# Side-chain changes in a minibinder against an AtpZ/AtpI family protein

The target was an AtpZ/AtpI family protein from Prevotellaceae, or possibly one domain of it. Its binding site was a long, mostly helical surface, rich in leucine and phenylalanine and interrupted by a few polar side chains.

Target sequence: MTAREDREKEKTSRETLGKFFYDLAKANFTTNVAGCILSMVMKEKYDDGMLWGLLSFGLASTAILAYVGFRILKK

Starting binder, 93 residues: SKKIRVLEAAVKALKEAKKEGKFDAKKIIKAVKKAFDEDPEPDEDAEAVYLAIAITAINIEMWSKVFPEEAKVLLDTVIEALENQLAFNEAHN

Predicted structure:
């Protein structure tokens, strides 16, 4: 009973933590997509180098958060 | 637990930044790192949570300088996610 409850608690905890990382990855990705779309509409406000930097960081951040979430779920 | 303390520090710091209307990722990261360091016991999950908070705080600050409305949406979403994770951990403490 205690050992089974510990396995269930650990499984639920890891799933919830993994979901947390996926939720953050999704939020960061959505913000980057919205930002890129707005930047294209308001092109004169920002130069291309700045936009590529923001996009690159956002995609890298999304990938890192999703990878960590995947690793948490796989464990 | 260390994870709970890290989550609590993050929620507090992010809500403070939202209330002030001024977002400084360095200040947020410093506050959360202080909570992380107060418990010297190794906790891989708390470290991962700290990393996620640091990355997201930098992203929020970057977008707050360019598109503040989009950054506010990200900030609100992150606060909600942190509060949900904190509530889960407190219930299973």
């Amino acid at each position: 009973m205690t050992a089974r409850e510990d396995r269930e608690k650990e499984k639920t905890s890891r799933e919830t933590l993994g979901k947390f990382f996926y939720d953050l990855a999704k939020a960061n990705f959505t913000t980057n997509v919205a930002g890129c779309i707005l930047s294209m509409v308001m092109k004169e406000k920002y130069d291309d180098g700045m936009l590529w930097g923001l996009l690159s960081f956002g995609l890298a951040s999304t990938a890192i958060l999703a990878y960590v979430g995947f690793r948490i779920l796989k464990k | 637990s260390k994870k709970i303390r890290v989550l609590e520090a993050a929620v507090k710091a992010l809500k403070e930044a939202k209330k002030e209307g001024k977002f400084d990722a360095k200040k947020i990261i410093k506050a959360v790192k202080k909570a992380f360091d107060e418990d010297p016991e190794p906790d891989e999950d708390a470290e991962a949570v700290y990393l996620a908070i640091a990355i997201t705080a930098i992203n929020i600050e970057m977008w707050s300088k360019v598109f503040p409305e989009e950054a506010k949406v990200l900030l609100d979403t992150v606060i909600e996610a942190l509060e949900n994770q904190l509530a889960f951990n407190e219930a299973h403490n």

All structures were computed, and every verdict on binding is a prediction from scoring a modeled interface, with nothing measured.

The binder lay against the site mainly through its third and fourth helices. Each step changed the template, meaning the best design up to that point.

## Step 1: Val49Trp/Asn59Val/Gln85Ile

Predicted binding was sharply reduced. In the template, binder Val49 grazed target Leu17 and Phe21, Asn59 hydrogen-bonded to target Asn28, and Gln85 rested against target Thr16, Leu17 and Phe20. The variant could not be placed reliably, so the damage could not be traced to any one change.

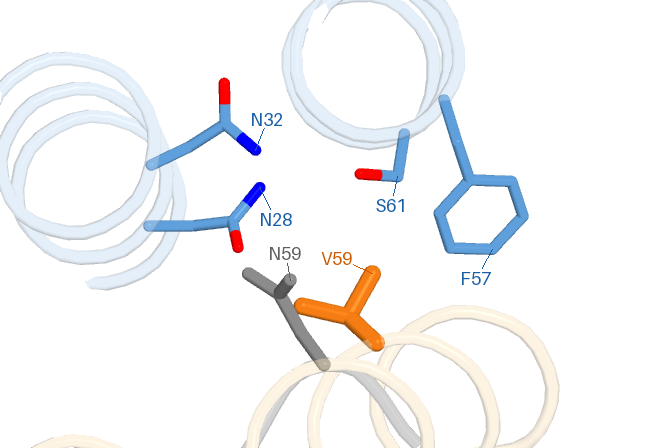
Asn59Val near target Asn28, Asn32, Phe57 and Ser61, with the old side chain gray, the new one orange and target residues blue. Throughout, dashed lines are the polar contacts of just the one model drawn; the text goes by what most predictions agree on, which may be fewer bonds.

## Step 2: Ile58Tyr/Phe67Tyr/Leu74Val

This variant underperformed in silico. Binder Phe67 had covered target Gly35, Leu38, Ser39 and Tyr46, whereas tyrosine hydrogen-bonded to Ser39 instead. Binder positions 58 and 74 also let go of target Phe57 and Ala27, respectively. The new polar contacts may not have repaid the lost packing.

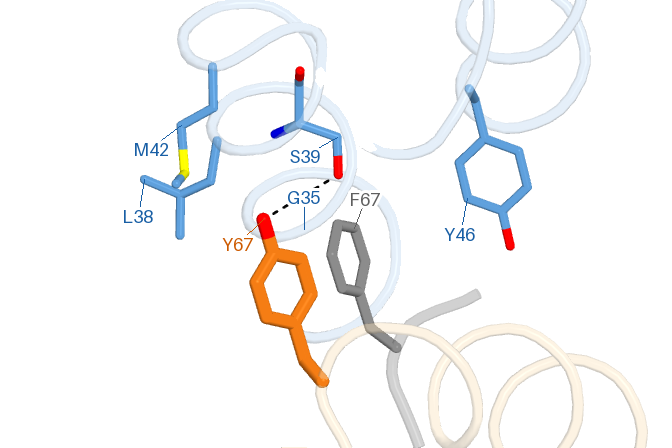
Phe67Tyr beside target Gly35, Leu38, Ser39 and Tyr46.

## Step 3: Ile58Tyr

Alone, this change left predicted binding essentially unchanged. Tyrosine leaned on target Phe57 as isoleucine had, so it was not sufficient to explain the previous loss.

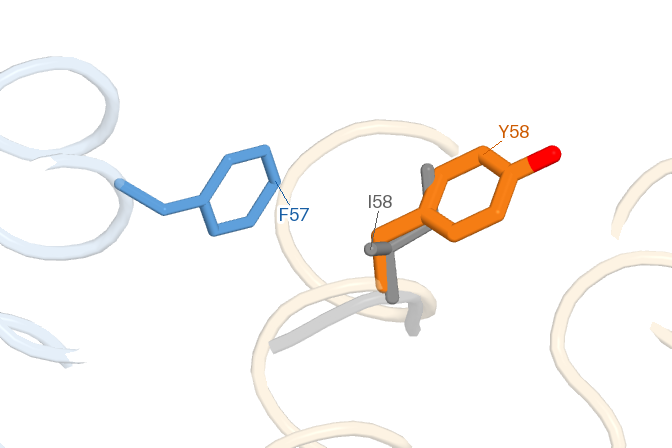
Ile58Tyr next to target Phe57.

## Step 4: Ile58Ser

The variant was about level with the template by the score. Even small, polar serine kept contact with target Phe57, suggesting a tolerant position. Ile58 stayed in the binder.

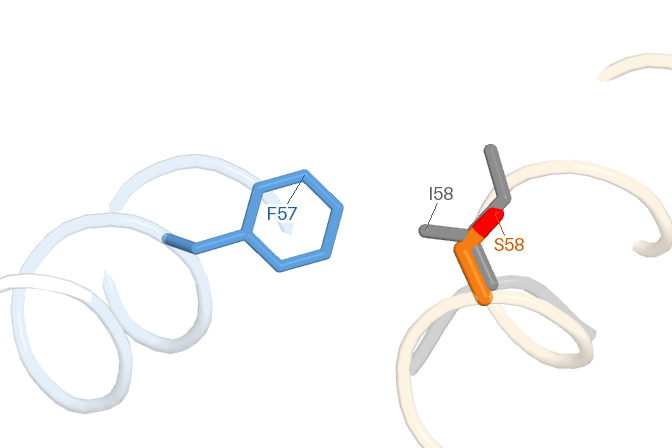
Ile58Ser next to target Phe57.

## Step 5: His92Tyr

Predicted binding hardly moved. Near the binder's C-terminus, a backbone hydrogen bond with target Lys9 gave way to packing against the same residue. The change was not kept.

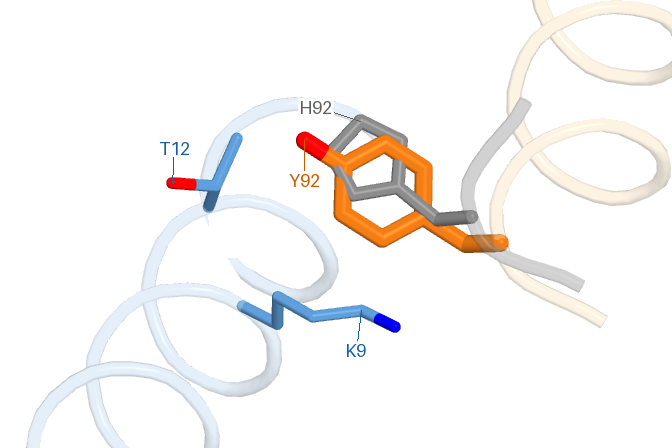
His92Tyr near target Lys9 and Thr12.

## Step 6: Val49Leu/Asn59Asp/Gln85Asp

This design was far less likely to bind, by the model, and had no dependable bound arrangement. Binder Asn59 and Gln85 had touched target Phe57 and Phe20, respectively. Burying carboxylates beside such nonpolar groups is costly, which is one possible explanation.

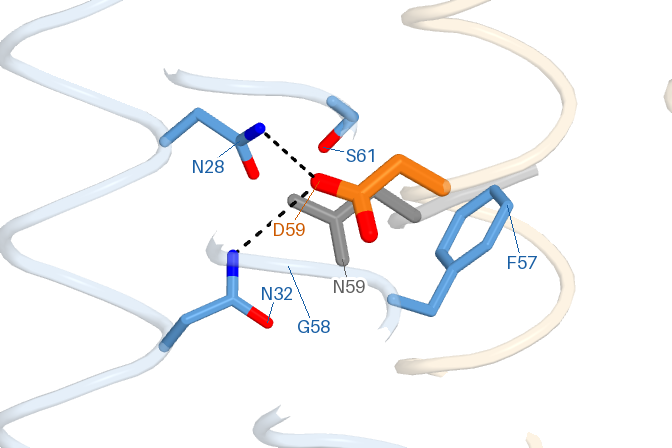
Asn59Asp among target Asn28, Asn32, Phe57 and Ser61.

## Step 7: Thr56Tyr

The variant underperformed badly in silico. Binder Thr56 had only just reached target Leu24, Asn28 and Leu65. With tyrosine, no convincing complex emerged, perhaps because the ring was too large for the space.

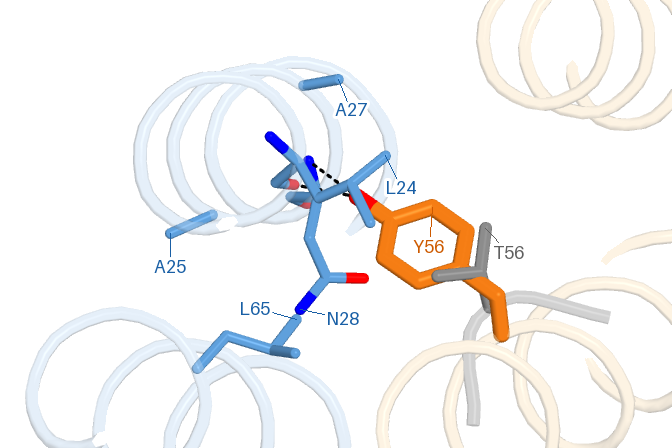
Thr56Tyr facing target Leu24, Asn28 and Leu65.

## Step 8: Glu44Asp/Asn59Ser/Val66Ile

This combination was expected to be a weaker binder. Binder Asp44 preserved the salt bridge to target Lys75, and Ser59 the hydrogen bond to target Asn28. Ile66 touched target Met50 and Leu54 but lost valine's packing and backbone hydrogen bond with target Tyr46, a plausible cause that was not tested alone.

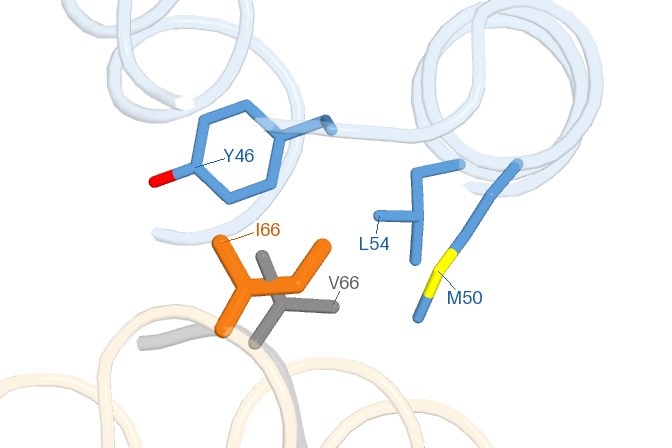
Val66Ile with target Tyr46, Met50 and Leu54.

## Step 9: Ala48Leu

Predicted binding was improved, and this variant became the template. Alanine had touched only target Phe21, while leucine also reached Ile72, probably burying more nonpolar surface. The gain came even though binder Asn59 lost its hydrogen bond to target Asn28.

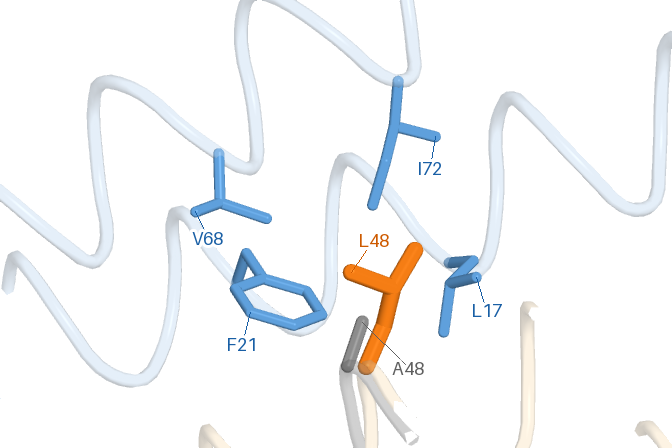
Ala48Leu among target Leu17, Phe21, Val68 and Ile72.

## Step 10: Thr56Leu

Leucine outperformed threonine in silico and was carried forward. It turned the glancing contacts with target Leu24, Asn28 and Leu65 into steady packing, and binder Leu48 now reached target Val68 too. A medium-sized aliphatic side chain apparently filled a space that tyrosine had not suited.

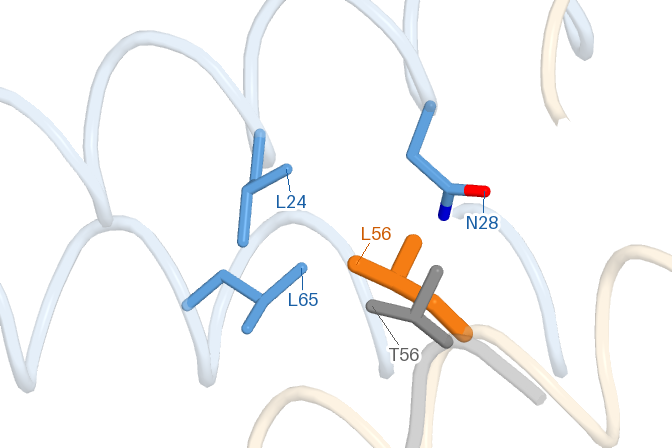
Thr56Leu facing target Leu24, Asn28 and Leu65.

## Step 11: Leu56His

Histidine was inferior by the score. It kept leucine's packing partners and added hydrogen bonds to target Asn28 and the backbone of Leu24. Those bonds may not have covered the cost of stripping water from a polar ring.

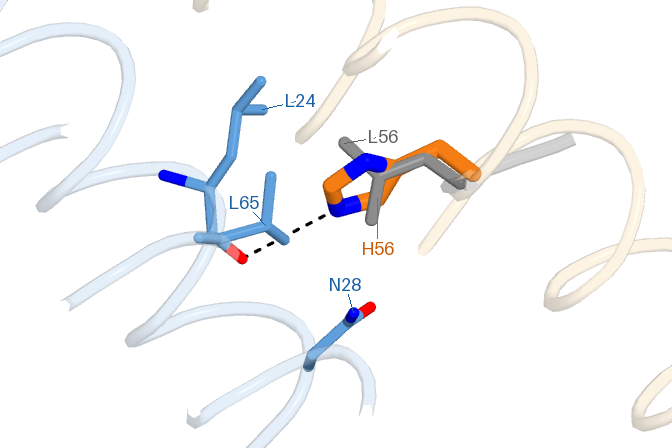
Leu56His with target Leu24, Asn28 and Leu65.

## Step 12: Glu70Arg/Gln85Val/Asn89Phe

Predicted binding fell steeply. Binder Arg70 lost glutamate's contact with target Leu38, and Val85 held target Phe20 but no longer reached Leu17. Phe89 gained a contact with target Ser13, which apparently could not compensate.

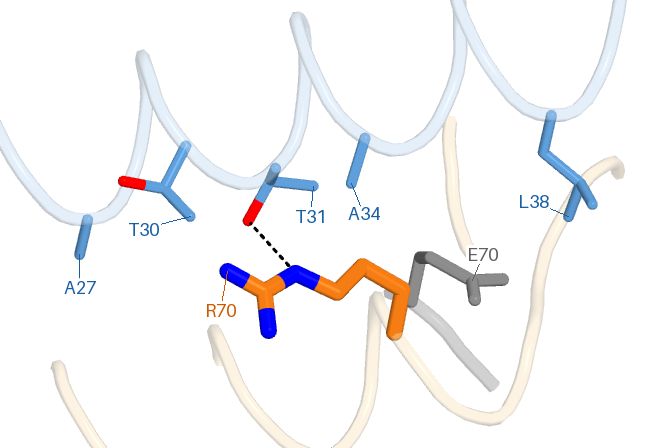
Glu70Arg near target Thr30, Thr31, Ala34 and Leu38.

## Step 13: Leu56Phe/Leu74Met/Leu82Val

The result was expected to be a much weaker binder. Binder positions 56 and 82 kept their partners, while Met74 lost target Ala27 and binder Trp63 lost target Leu55. Crowding by the new ring was possible, but these modest shifts did not explain so large a drop.

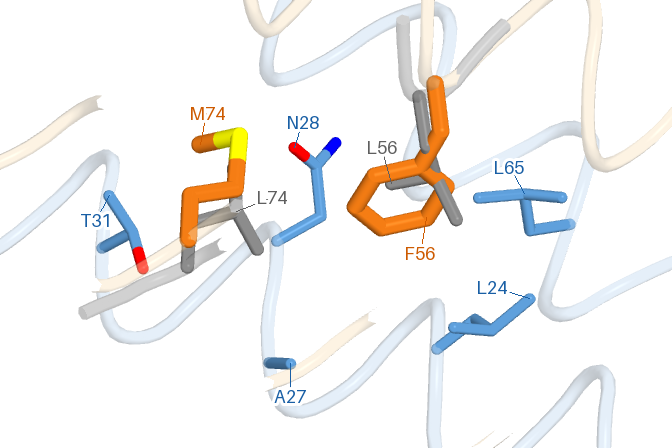
Leu56Phe and Leu74Met with target Leu24, Ala27, Asn28, Thr31 and Leu65.

## Step 14: Ile55Val

Predicted binding was reduced. Binder Ile55 had spanned target Ser61 and Leu65, whereas valine, one carbon smaller, reached only Ser61. That extra nonpolar reach seemed to matter.

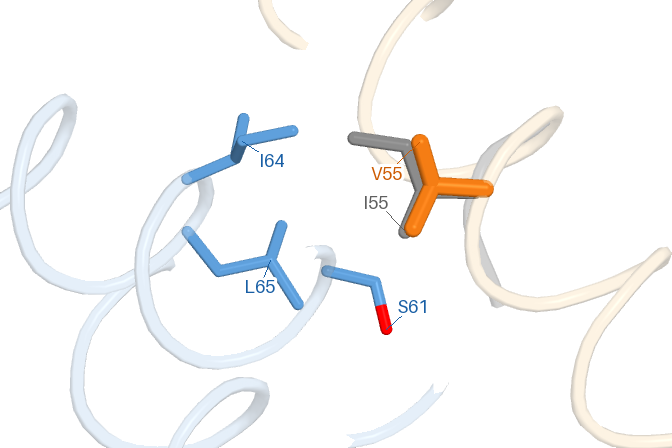
Ile55Val beside target Ser61, Ile64 and Leu65.

## Step 15: Gln85Thr

By the model, this single change made binding far less likely. Glutamine had lain along target Leu17 and Phe20, and with threonine the binder could not be positioned reliably. A long side chain without branching near the backbone may be needed here, consistent with the poor results of the combinations carrying isoleucine, aspartate or valine.

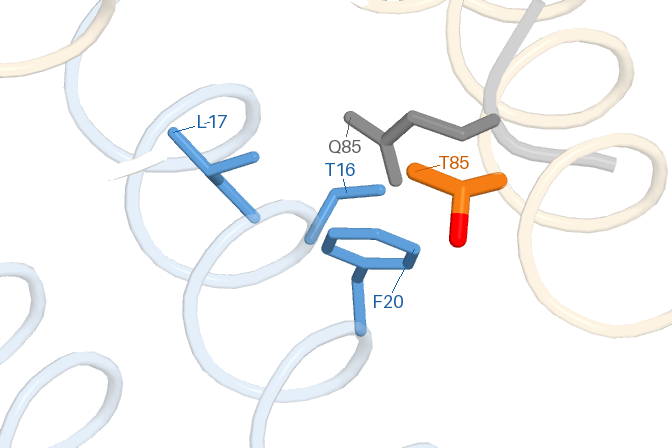
Gln85Thr near target Thr16, Leu17 and Phe20.

## Step 16: Leu48Phe/Leu56Asp/Phe88Arg

The trio underperformed the template in silico. Binder Phe48 kept leucine's partners, while Asp56 hydrogen-bonded to target Asn28 but lost Leu65. Arg88 gave up target Thr12 and Ser13 and brought a positive charge close to target Lys19. Lost packing and repulsion could both have contributed.

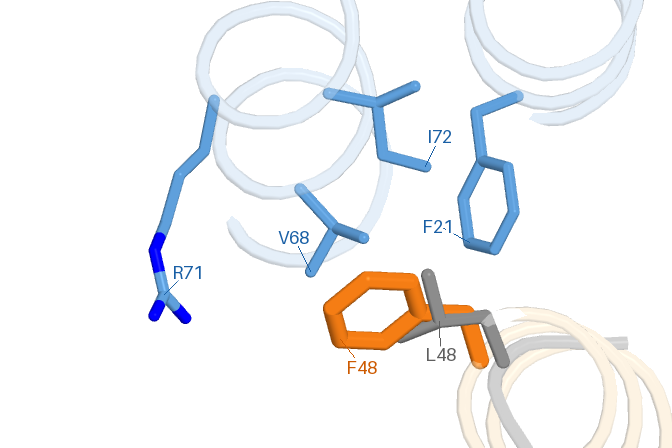
Leu48Phe among target Phe21, Val68, Arg71 and Ile72.

## Step 17: Lys3Met/Thr77Gln/Leu82Thr

This variant was superior by the score, and all three changes entered the template. On the binder's first helix, Lys3 had only brushed target Ser13, whereas methionine settled against target Leu17. Gln77 retained the contact with target Ala27. Thr82 largely withdrew from target Phe20, while binder Val49 gained packing against Phe20 and Phe21, and binder Leu48 lost target Ile72. The nonpolar patch may have been better covered overall, but no single change could be credited.

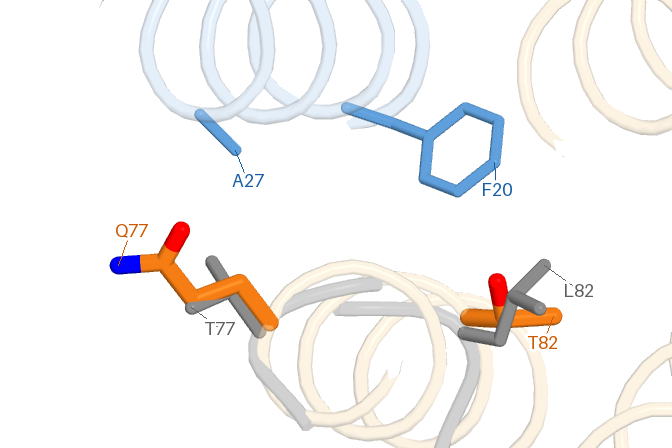
Thr77Gln and Leu82Thr with target Phe20 and Ala27.

## Step 18: Glu70Trp

Tryptophan reduced predicted binding. It touched target Thr31, Ala34 and Gly35 in addition to glutamate's partner, Leu38. However, binder Trp63 lost its packing against target Thr31 and Leu55, and binder Asn59 switched hydrogen-bond partners. The added ring may have disturbed neighbors that were already well placed.

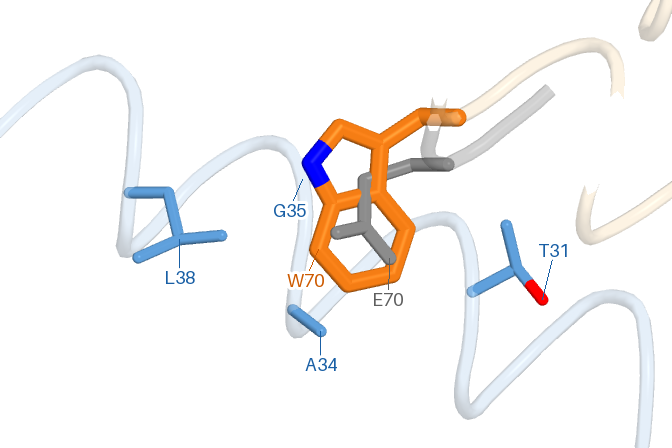
Glu70Trp over target Thr31, Ala34, Gly35 and Leu38.

## Final design: Lys3Met/Ala48Leu/Thr56Leu/Thr77Gln/Leu82Thr

The step 17 design was the best overall. It far outperformed the starting binder in silico, and its interface was modeled with confidence.

Final sequence: SKMIRVLEAAVKALKEAKKEGKFDAKKIIKAVKKAFDEDPEPDEDAELVYLAIAILAINIEMWSKVFPEEAKVLLDQVIEATENQLAFNEAHN

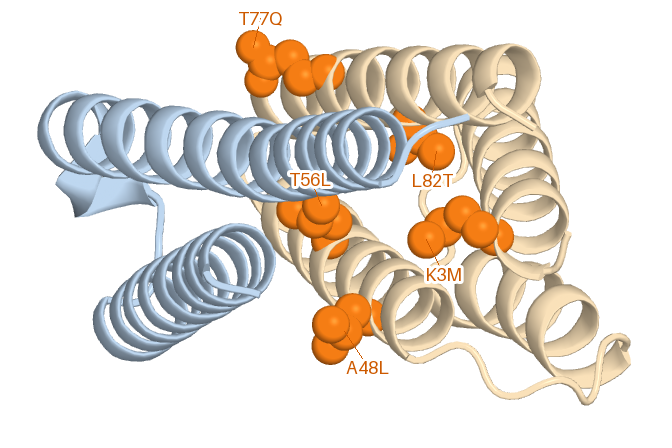
The whole final complex, with the target pale blue, the binder pale orange and side chains that differ from the start as orange spheres.

## What this target wants from a binder

The predictions favored well-fitted aliphatic side chains along the binder's third helix: leucine at 48 against target Phe21 and Val68, isoleucine at 55 near target Ser61, and leucine at 56 between target Leu24 and Leu65. On the fourth helix, they favored keeping glutamine at 85 over target Leu17 and Phe20. Met3, Gln77 and Thr82 were supported only as a set.

Binder Trp63, Val66, Phe67, Leu74 and Phe88 supplied further packing, and Glu44 paired with target Lys75, although none was changed alone. Positions 58 and 92 tolerated the replacements tried.

The predictions disfavored rings or charge at binder position 56, a shorter side chain at 55, short or beta-branched residues at 85, and tryptophan at 70. Several inferior variants gained hydrogen bonds, so on this surface a snug nonpolar fit appeared to be the better guide.